# Fitting an antibody to an OmpA-like domain

A surface that mixes acidic, basic and nonpolar groups poses a chemical problem: a binder must cover the greasy parts without burying charges unpaired. The largely helical site on this bacterial OmpA-like domain-containing protein is such a surface, and the binder is an antibody Fv. None of these antibodies has been made or assayed, so structures and outcomes alike are computed.

Target: MAVDANGCPLVEEIRAELVLEGVTFASGKAELKSESFAVLDRVATSLIAWPLVEIEIQGHTDSTGGAEMNRQLSARRAEAVRDYLMLKGVAGHRMTAVGYGEDDPIANNNTREGRAMNRRVALVRMDKTE

Starting antibody: VH: QVQLKESGPGLVAPSQSLSITCTVSGFSLSDYYVNWIRQPPGKGLEWLGMILPYGLTGYNSALKSRLSITKDNSKSQVFLKMNSLQTDDTARYYCARSETGKGRETIIAYWGQGTLVTVSA VL: DIQMTQTTSSLSASLGDRVTISCRASHDIENFLNWYQQKPDGTLKLLIYYANKLYSGVPSRFSGSGSGTDYSLTISNLEQEDVATYFCQQSLRVPYTFGGGTKLEIK

Here is the predicted structure of the unmutated complex.
Amino acid sequence: MAVDANGCPLVEEIRAELVLEGVTFASGKAELKSESFAVLDRVATSLIAWPLVEIEIQGHTDSTGGAEMNRQLSARRAEAVRDYLMLKGVAGHRMTAVGYGEDDPIANNNTREGRAMNRRVALVRMDKTE
Amino acid sequence: QVQLKESGPGLVAPSQSLSITCTVSGFSLSDYYVNWIRQPPGKGLEWLGMILPYGLTGYNSALKSRLSITKDNSKSQVFLKMNSLQTDDTARYYCARSETGKGRETIIAYWGQGTLVTVSA
Amino acid sequence: DIQMTQTTSSLSASLGDRVTISCRASHDIENFLNWYQQKPDGTLKLLIYYANKLYSGVPSRFSGSGSGTDYSLTISNLEQEDVATYFCQQSLRVPYTFGGGTKLEIK
Repeated sequence: MAVDANGCPLVEEIRAELVLEGVTFASGKAELKSESFAVLDRVATSLIAWPLVEIEIQGHTDSTGGAEMNRQLSARRAEAVRDYLMLKGVAGHRMTAVGYGEDDPIANNNTREGRAMNRRVALVRMDKTE
Repeated sequence: QVQLKESGPGLVAPSQSLSITCTVSGFSLSDYYVNWIRQPPGKGLEWLGMILPYGLTGYNSALKSRLSITKDNSKSQVFLKMNSLQTDDTARYYCARSETGKGRETIIAYWGQGTLVTVSA
Repeated sequence: DIQMTQTTSSLSASLGDRVTISCRASHDIENFLNWYQQKPDGTLKLLIYYANKLYSGVPSRFSGSGSGTDYSLTISNLEQEDVATYFCQQSLRVPYTFGGGTKLEIK
């Protein structure tokens, strides 16, 4: 593993839980928008540099719309992220894609700001939960 | 019943472009990965690339500048385009569906019959 | 990229024989290794996945073994229908890569 002059890794290990800032999709779809690629490229670089890391890729929505629709949309979005990382050279078995729909909010769905916080993709480390 | 069938031009001149169509049945292109693999006569298999359910594509880096894979979900068709053909692009071209097994294994279980493309002056 | 090597390009055996085909990866592929059979007409079929798991509908005389960088396909009780070329393929990461193939013929 490459290190700087102080012996610290040049590429940071993904934290136990990480909300991905800047990963966006076309409205109502699982198609990644191109502004997402820089963030996801950094995630791929980290996963390659730290080969023992395994993650769950979690899709989340706000409470707008139907719950089943939101589970399906969030699952497809998580899968799109996994597929992108796989194409960047991350071994597919290291990544599990799961859609949580609206079932795991982190903010108040009754506010615009809370709904924006709930619409997210998160990474959760699975290699240290055993 | 899952089936894939390739349809291509047969004979193409050097420096021209190749277009091959893979027509699928028994599954939706929005649910599965489709790969392109080729085999030059008397030689082994070379993975060319794939198209994923949500539209992302990946390509063999040696050929990336010359390849384009697209699809039309409503027609159940996947398209391979290869530019700047040379005689060593002569091969049987296969489309194949891959899927993840129960243990997160990726397998290429369903193959088309392949179509021969000859690149000759 | 991960290179896959099958050093034996062709193999002759008799009906009823037990044959073993070898495959080596340039990197540890963590058992993400598949075996394919290509019949003389060009038809491809998956035989074994994840190094040693038999794909649905494949006769039990086919088996896979190995780990790390070294893998094998074994055909017990060789039958005439087994005349084919056998390819290993790593599925750990893209680009997926294949061995050069081992052509099996019956004496």

Numbering is sequential along each chain. At the start, heavy-chain Y33 hydrogen-bonds to target R82 and D83, while heavy-chain M50, L52, Y54 and L56 cover the helical stretch from target R76 to L87. Heavy-chain R104 and light-chain E30 and F32 gather around target H93. Each round mutates the running best, initially this antibody.

## Round 1: heavy-chain R104K, light-chain E30R

In complex with the target, R104K/E30R is predicted to enhance affinity, and becomes the running best. In CDR-H3, lysine gives up arginine's hydrogen bond to the target H93 backbone, still rests on that histidine, and bonds to target T96 in a strand. In CDR-L1, R30 keeps glutamate's hydrogen bond to H93 and adds packing. Either mutation could supply the gain.

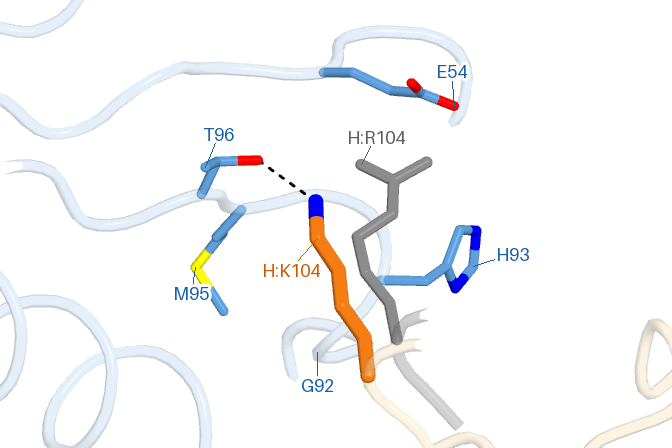
Heavy-chain R104K near target H93, M95 and T96, with the old side chain gray, the new one orange and target residues blue. Throughout, dashed lines are the polar contacts of just the one model drawn; the text follows the consensus of the predictions, so the two can differ.

## Round 2: heavy-chain L56V/T100E

With L56V/T100E introduced, predicted affinity holds steady, and neither mutation is kept. In CDR-H2, valine retains target Y84 and trades F37 for L87. In CDR-H3, E100 forms a salt bridge with target R82, where threonine had no stable contact. Heavy-chain K104 also approaches R82, and repulsion may offset the bridge.

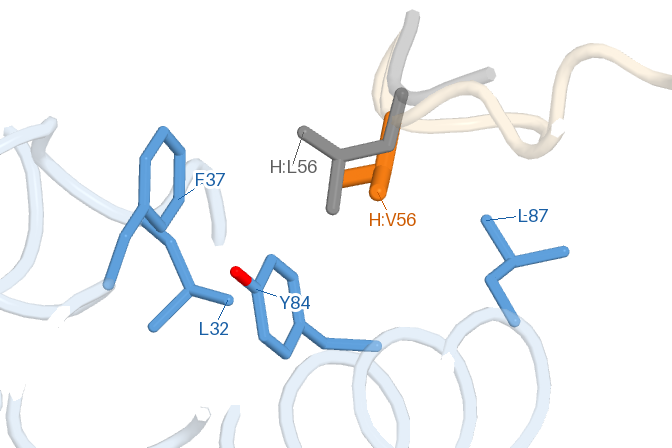
Heavy-chain L56V beside target L32, F37, Y84 and L87.

## Round 3: heavy-chain S30T/G103K/I107Y

In the S30T/G103K/I107Y variant, modelled recognition of the target about equals that of the running best, which stays. Position 30 in CDR-H1 and positions 103 and 107 in CDR-H3 make no lasting target contact before or after, probably explaining their tolerance.

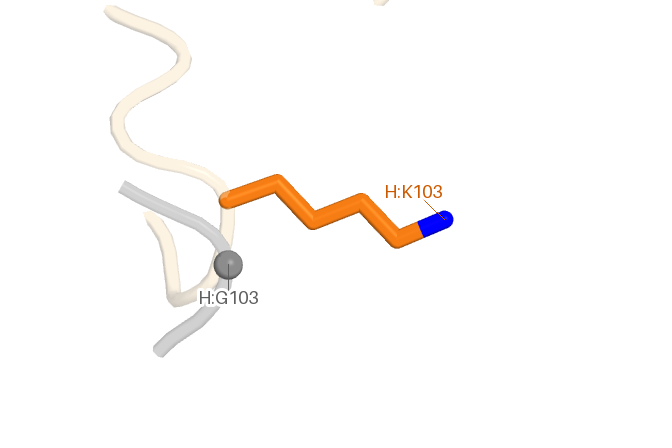
Heavy-chain G103K, with no target residue close enough to draw.

## Round 4: heavy-chain E105Y, light-chain F32E

The E105Y/F32E variant is predicted to be a weaker binder than the running best and is dropped. Y105 gives CDR-H3 a new contact with target H93, and E32 in CDR-L1 both touches and hydrogen-bonds to it. However, light-chain R30 loses its bond to H93, and light-chain L92 leaves target A91. Putting a carboxylate where a phenyl ring lay may cost more in desolvation than the new bond repays.

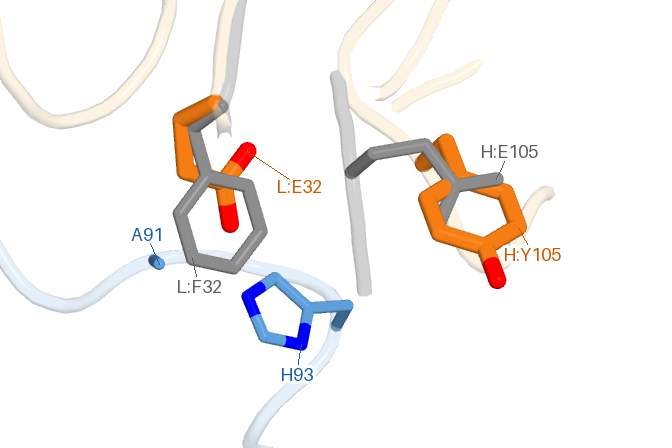
Light-chain F32E and heavy-chain E105Y near target A91 and H93, with the old binder laid onto the new pose.

## Round 5: light-chain F32L/L92V/R93P

The F32L/L92V/R93P combination sharply reduces predicted affinity and is discarded. The antibody shifts, leucine loses the phenyl ring's contact with target H93, and light-chain R30 loses its hydrogen bond there. In CDR-L3, V92 exchanges packing on target A91 for a backbone hydrogen bond with G89, while position 93 still only grazes the surface. A loosened hold on H93 is a plausible cause.

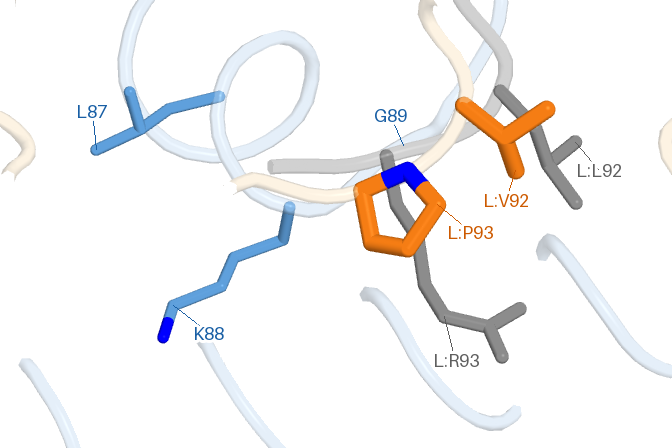
Light-chain L92V/R93P near target L87, K88 and G89, with the old binder laid onto the new pose.

## Round 6: heavy-chain L56N/K104R, light-chain R30E

With L56N/K104R/R30E introduced, computed affinity falls steeply, so the running best stands. Polar N56 only brushes target F37 and Y84, aromatic rings that leucine covered. The other mutations undo round 1: R104 leaves target H93 and T96 to lie against the like-charged R82, and E30 bonds to H93 without packing. Lost nonpolar contact and repulsion may both contribute.

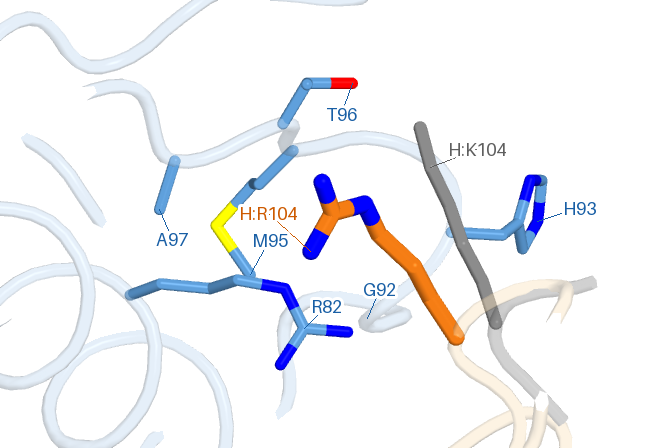
Heavy-chain K104R among target R82, H93, M95 and T96.

## Round 7: heavy-chain L56F, light-chain F32G

In the L56F/F32G variant, predicted recognition is far poorer than in the running best, and the pair is rejected. No reliable pose emerges, so the new contacts cannot be read. Phenylalanine might crowd target F37 and Y84 where leucine fitted, and glycine removes the ring that lay on target H93.

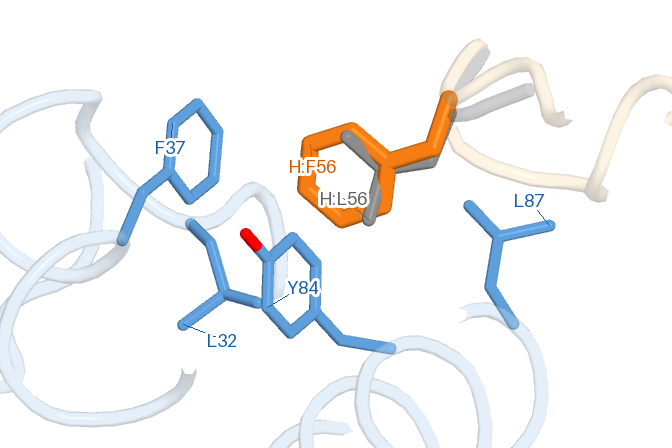
Heavy-chain L56F with target L32, F37, Y84 and L87.

## Round 8: heavy-chain Y54S/L56I/K104L

The Y54S/L56I/K104L variant is modelled as a much weaker binder than the running best and is set aside. Serine loses tyrosine's contact with target A30 in a loop. Isoleucine leaves target F37 and Y84, merely skimming L87. L104 abandons target H93 and cannot supply lysine's side-chain hydrogen bond to T96. These simultaneous losses cannot be weighed separately.

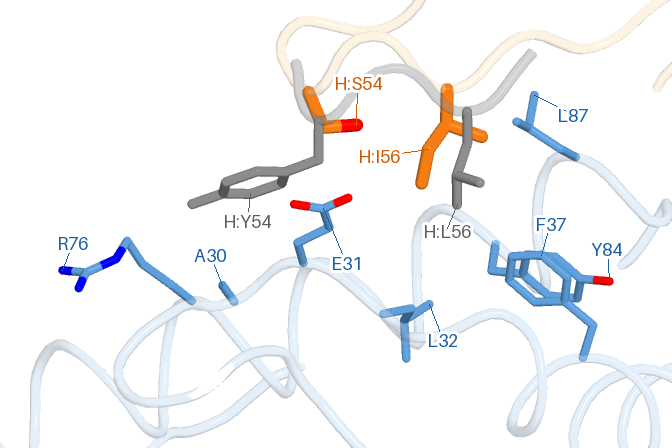
Heavy-chain Y54S/L56I near target A30, F37, Y84 and L87.

## Round 9: heavy-chain Y33K/L56V, light-chain N52S

The Y33K/L56V/N52S combination is predicted to enhance affinity and becomes the running best. In CDR-H1, lysine replaces tyrosine's hydrogen bond to target D83 with a salt bridge, though contact with M86 lapses. V56 still covers target F37 and Y84, and position 52 in CDR-L2 remains out of contact. The pose shifts, bringing heavy-chain Y54 against target L32, F37 and the A80 backbone, while light-chain R30 loses its bond to H93. The new charge pair is an attractive explanation, but is not isolated.

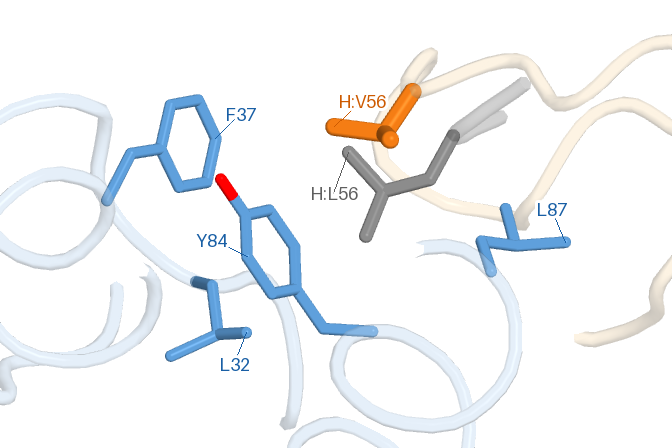
Heavy-chain L56V against target L32, F37, Y84 and L87.

## Round 10: heavy-chain D31N, light-chain R30E/F32Y

With D31N/R30E/F32Y introduced, predicted affinity falls, and the mutations are not retained. N31 in CDR-H1 loses aspartate's faint contact with target R76, along with the complementary charge. E30 hydrogen-bonds to target H93 instead of packing there, and Y32 keeps H93 but loses G92. Heavy-chain K33 and Y54 also lose some packing, so the cost may be spread widely.

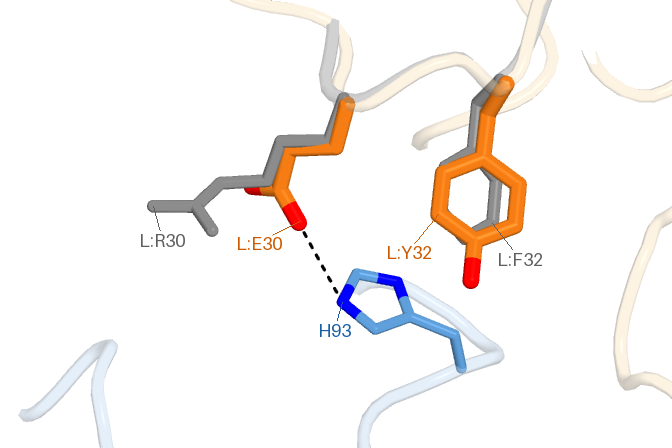
Light-chain R30E/F32Y at target H93, with the old binder laid onto the new pose.

## Round 11: heavy-chain Y54W, light-chain R30K/Y96H

In the Y54W/R30K/Y96H variant, computed recognition is much poorer than in the running best, which remains. Tryptophan keeps target E31, L32 and A80 but loses F37 and the hydrogen bond that tyrosine made to the A80 backbone. K30 still lies on target H93, and position 96 in CDR-L3 still just reaches target M86. The bulkier ring at 54 is the likeliest cause.

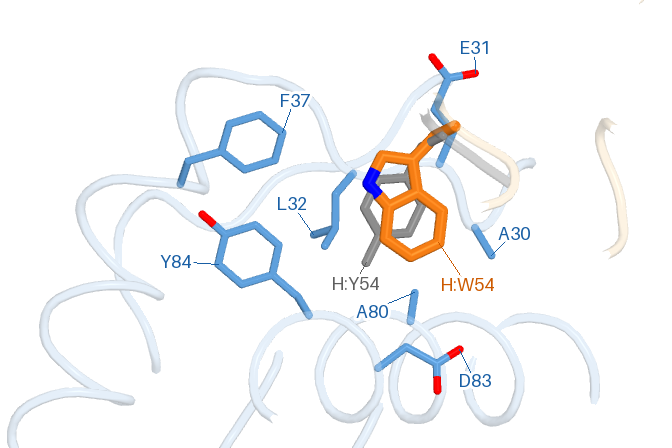
Heavy-chain Y54W among target E31, L32, F37 and A80.

## Round 12: light-chain R30T/R93V

The R30T/R93V variant is expected to be a weaker binder than the running best and is left behind. Short threonine scarcely reaches target H93, whereas valine preserves arginine's contact with target A91. This suggests that position 30 needs length, although heavy-chain K33 and Y54 lose packing too.

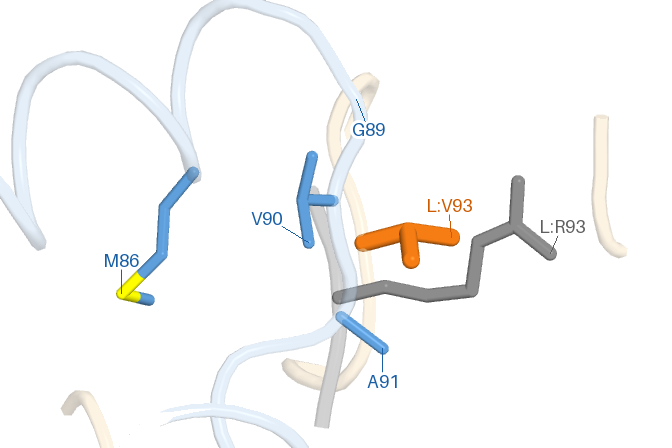
Light-chain R93V near target M86, G89, V90 and A91.

## Round 13: heavy-chain Y54V/T57R

The Y54V/T57R pair greatly reduces predicted affinity and is not adopted. Valine retains only target E31, surrendering L32, F37 and A80, including the backbone hydrogen bond. Position 57 in CDR-H2 hardly meets target L87 either way, so the missing tyrosine probably accounts for most of the loss.

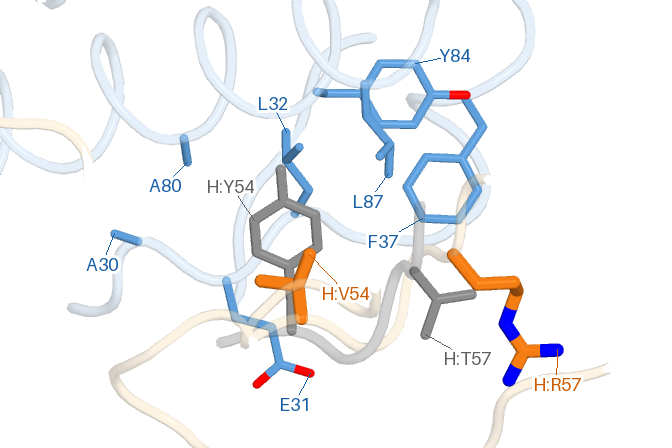
Heavy-chain Y54V/T57R near target E31, L32, F37, A80 and L87.

## Round 14: heavy-chain L52A/T100E

With L52A/T100E introduced, predicted affinity rises, giving a new running best. In CDR-H2, alanine keeps target D83 but releases L87, and E100 again forms a salt bridge with target R82. The antibody shifts: heavy-chain Y54 leaves target E31 and L32, while heavy-chain K33 and M50 settle on target M86. K33 also nears the like-charged R82, which E100 may help balance. Since T100E brought no net gain in round 2, its value may depend on K33 or on room left by A52.

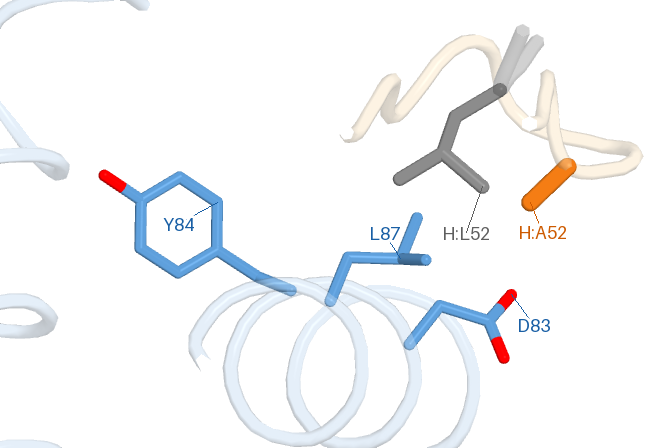
Heavy-chain L52A beside target D83, Y84 and L87.

## Round 15: light-chain R30E/R93T

In the R30E/R93T variant, predicted recognition roughly matches that of the running best, which is retained. Glutamate keeps the hydrogen bond to target H93 but loses packing, while threonine holds target A91 and adds G89. Positive charge at position 30 therefore seems dispensable in this setting.

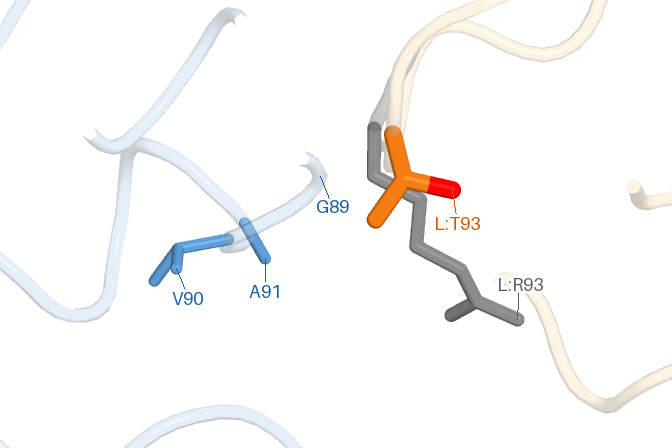
Light-chain R93T near target G89, V90 and A91.

## What the target asks of a binder

The best design comes from round 14 and carries heavy-chain Y33K/L52A/L56V/T100E/R104K and light-chain E30R/N52S. It is predicted to bind far better than the starting antibody, with a confidently modelled interface.

Final antibody: VH: QVQLKESGPGLVAPSQSLSITCTVSGFSLSDYKVNWIRQPPGKGLEWLGMIAPYGVTGYNSALKSRLSITKDNSKSQVFLKMNSLQTDDTARYYCARSEEGKGKETIIAYWGQGTLVTVSA VL: DIQMTQTTSSLSASLGDRVTISCRASHDIRNFLNWYQQKPDGTLKLLIYYASKLYSGVPSRFSGSGSGTDYSLTISNLEQEDVATYFCQQSLRVPYTFGGGTKLEIK

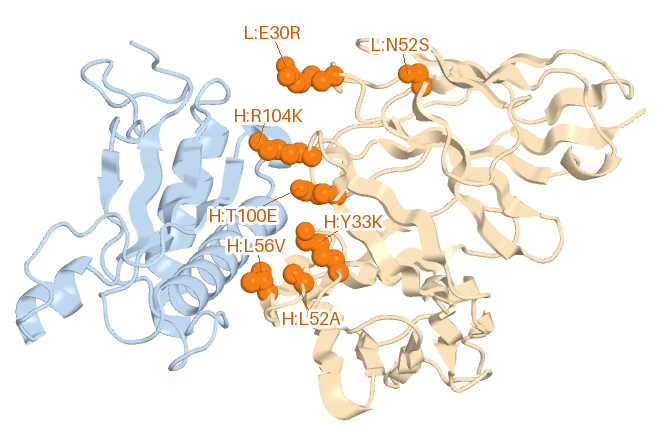
The final complex, with the target pale blue, the binder pale orange and side chains that differ from the start as orange spheres.

The predictions favor complementary charges along the target helix: heavy-chain K33 opposite D83 and E100 opposite R82, alongside a small residue at heavy-chain 52. They favor tyrosine at heavy-chain 54, finally spanning target A30, R76, E79 and A80, and valine or leucine at heavy-chain 56 against target Y84. Heavy-chain M50 and light-chain V94 provide nonpolar cover for the target's M86 and L87 patch.

Around target H93, the favored arrangement is phenylalanine at light-chain 32, a long polar side chain at light-chain 30, and heavy-chain K104 reaching target T96.

Because mutations always came in groups, the warnings are inferences. The predictions argue against replacing heavy-chain Y54 or light-chain F32, shortening light-chain 30, placing asparagine, isoleucine or phenylalanine at heavy-chain 56, and pressing an uncompensated positive charge against target R82.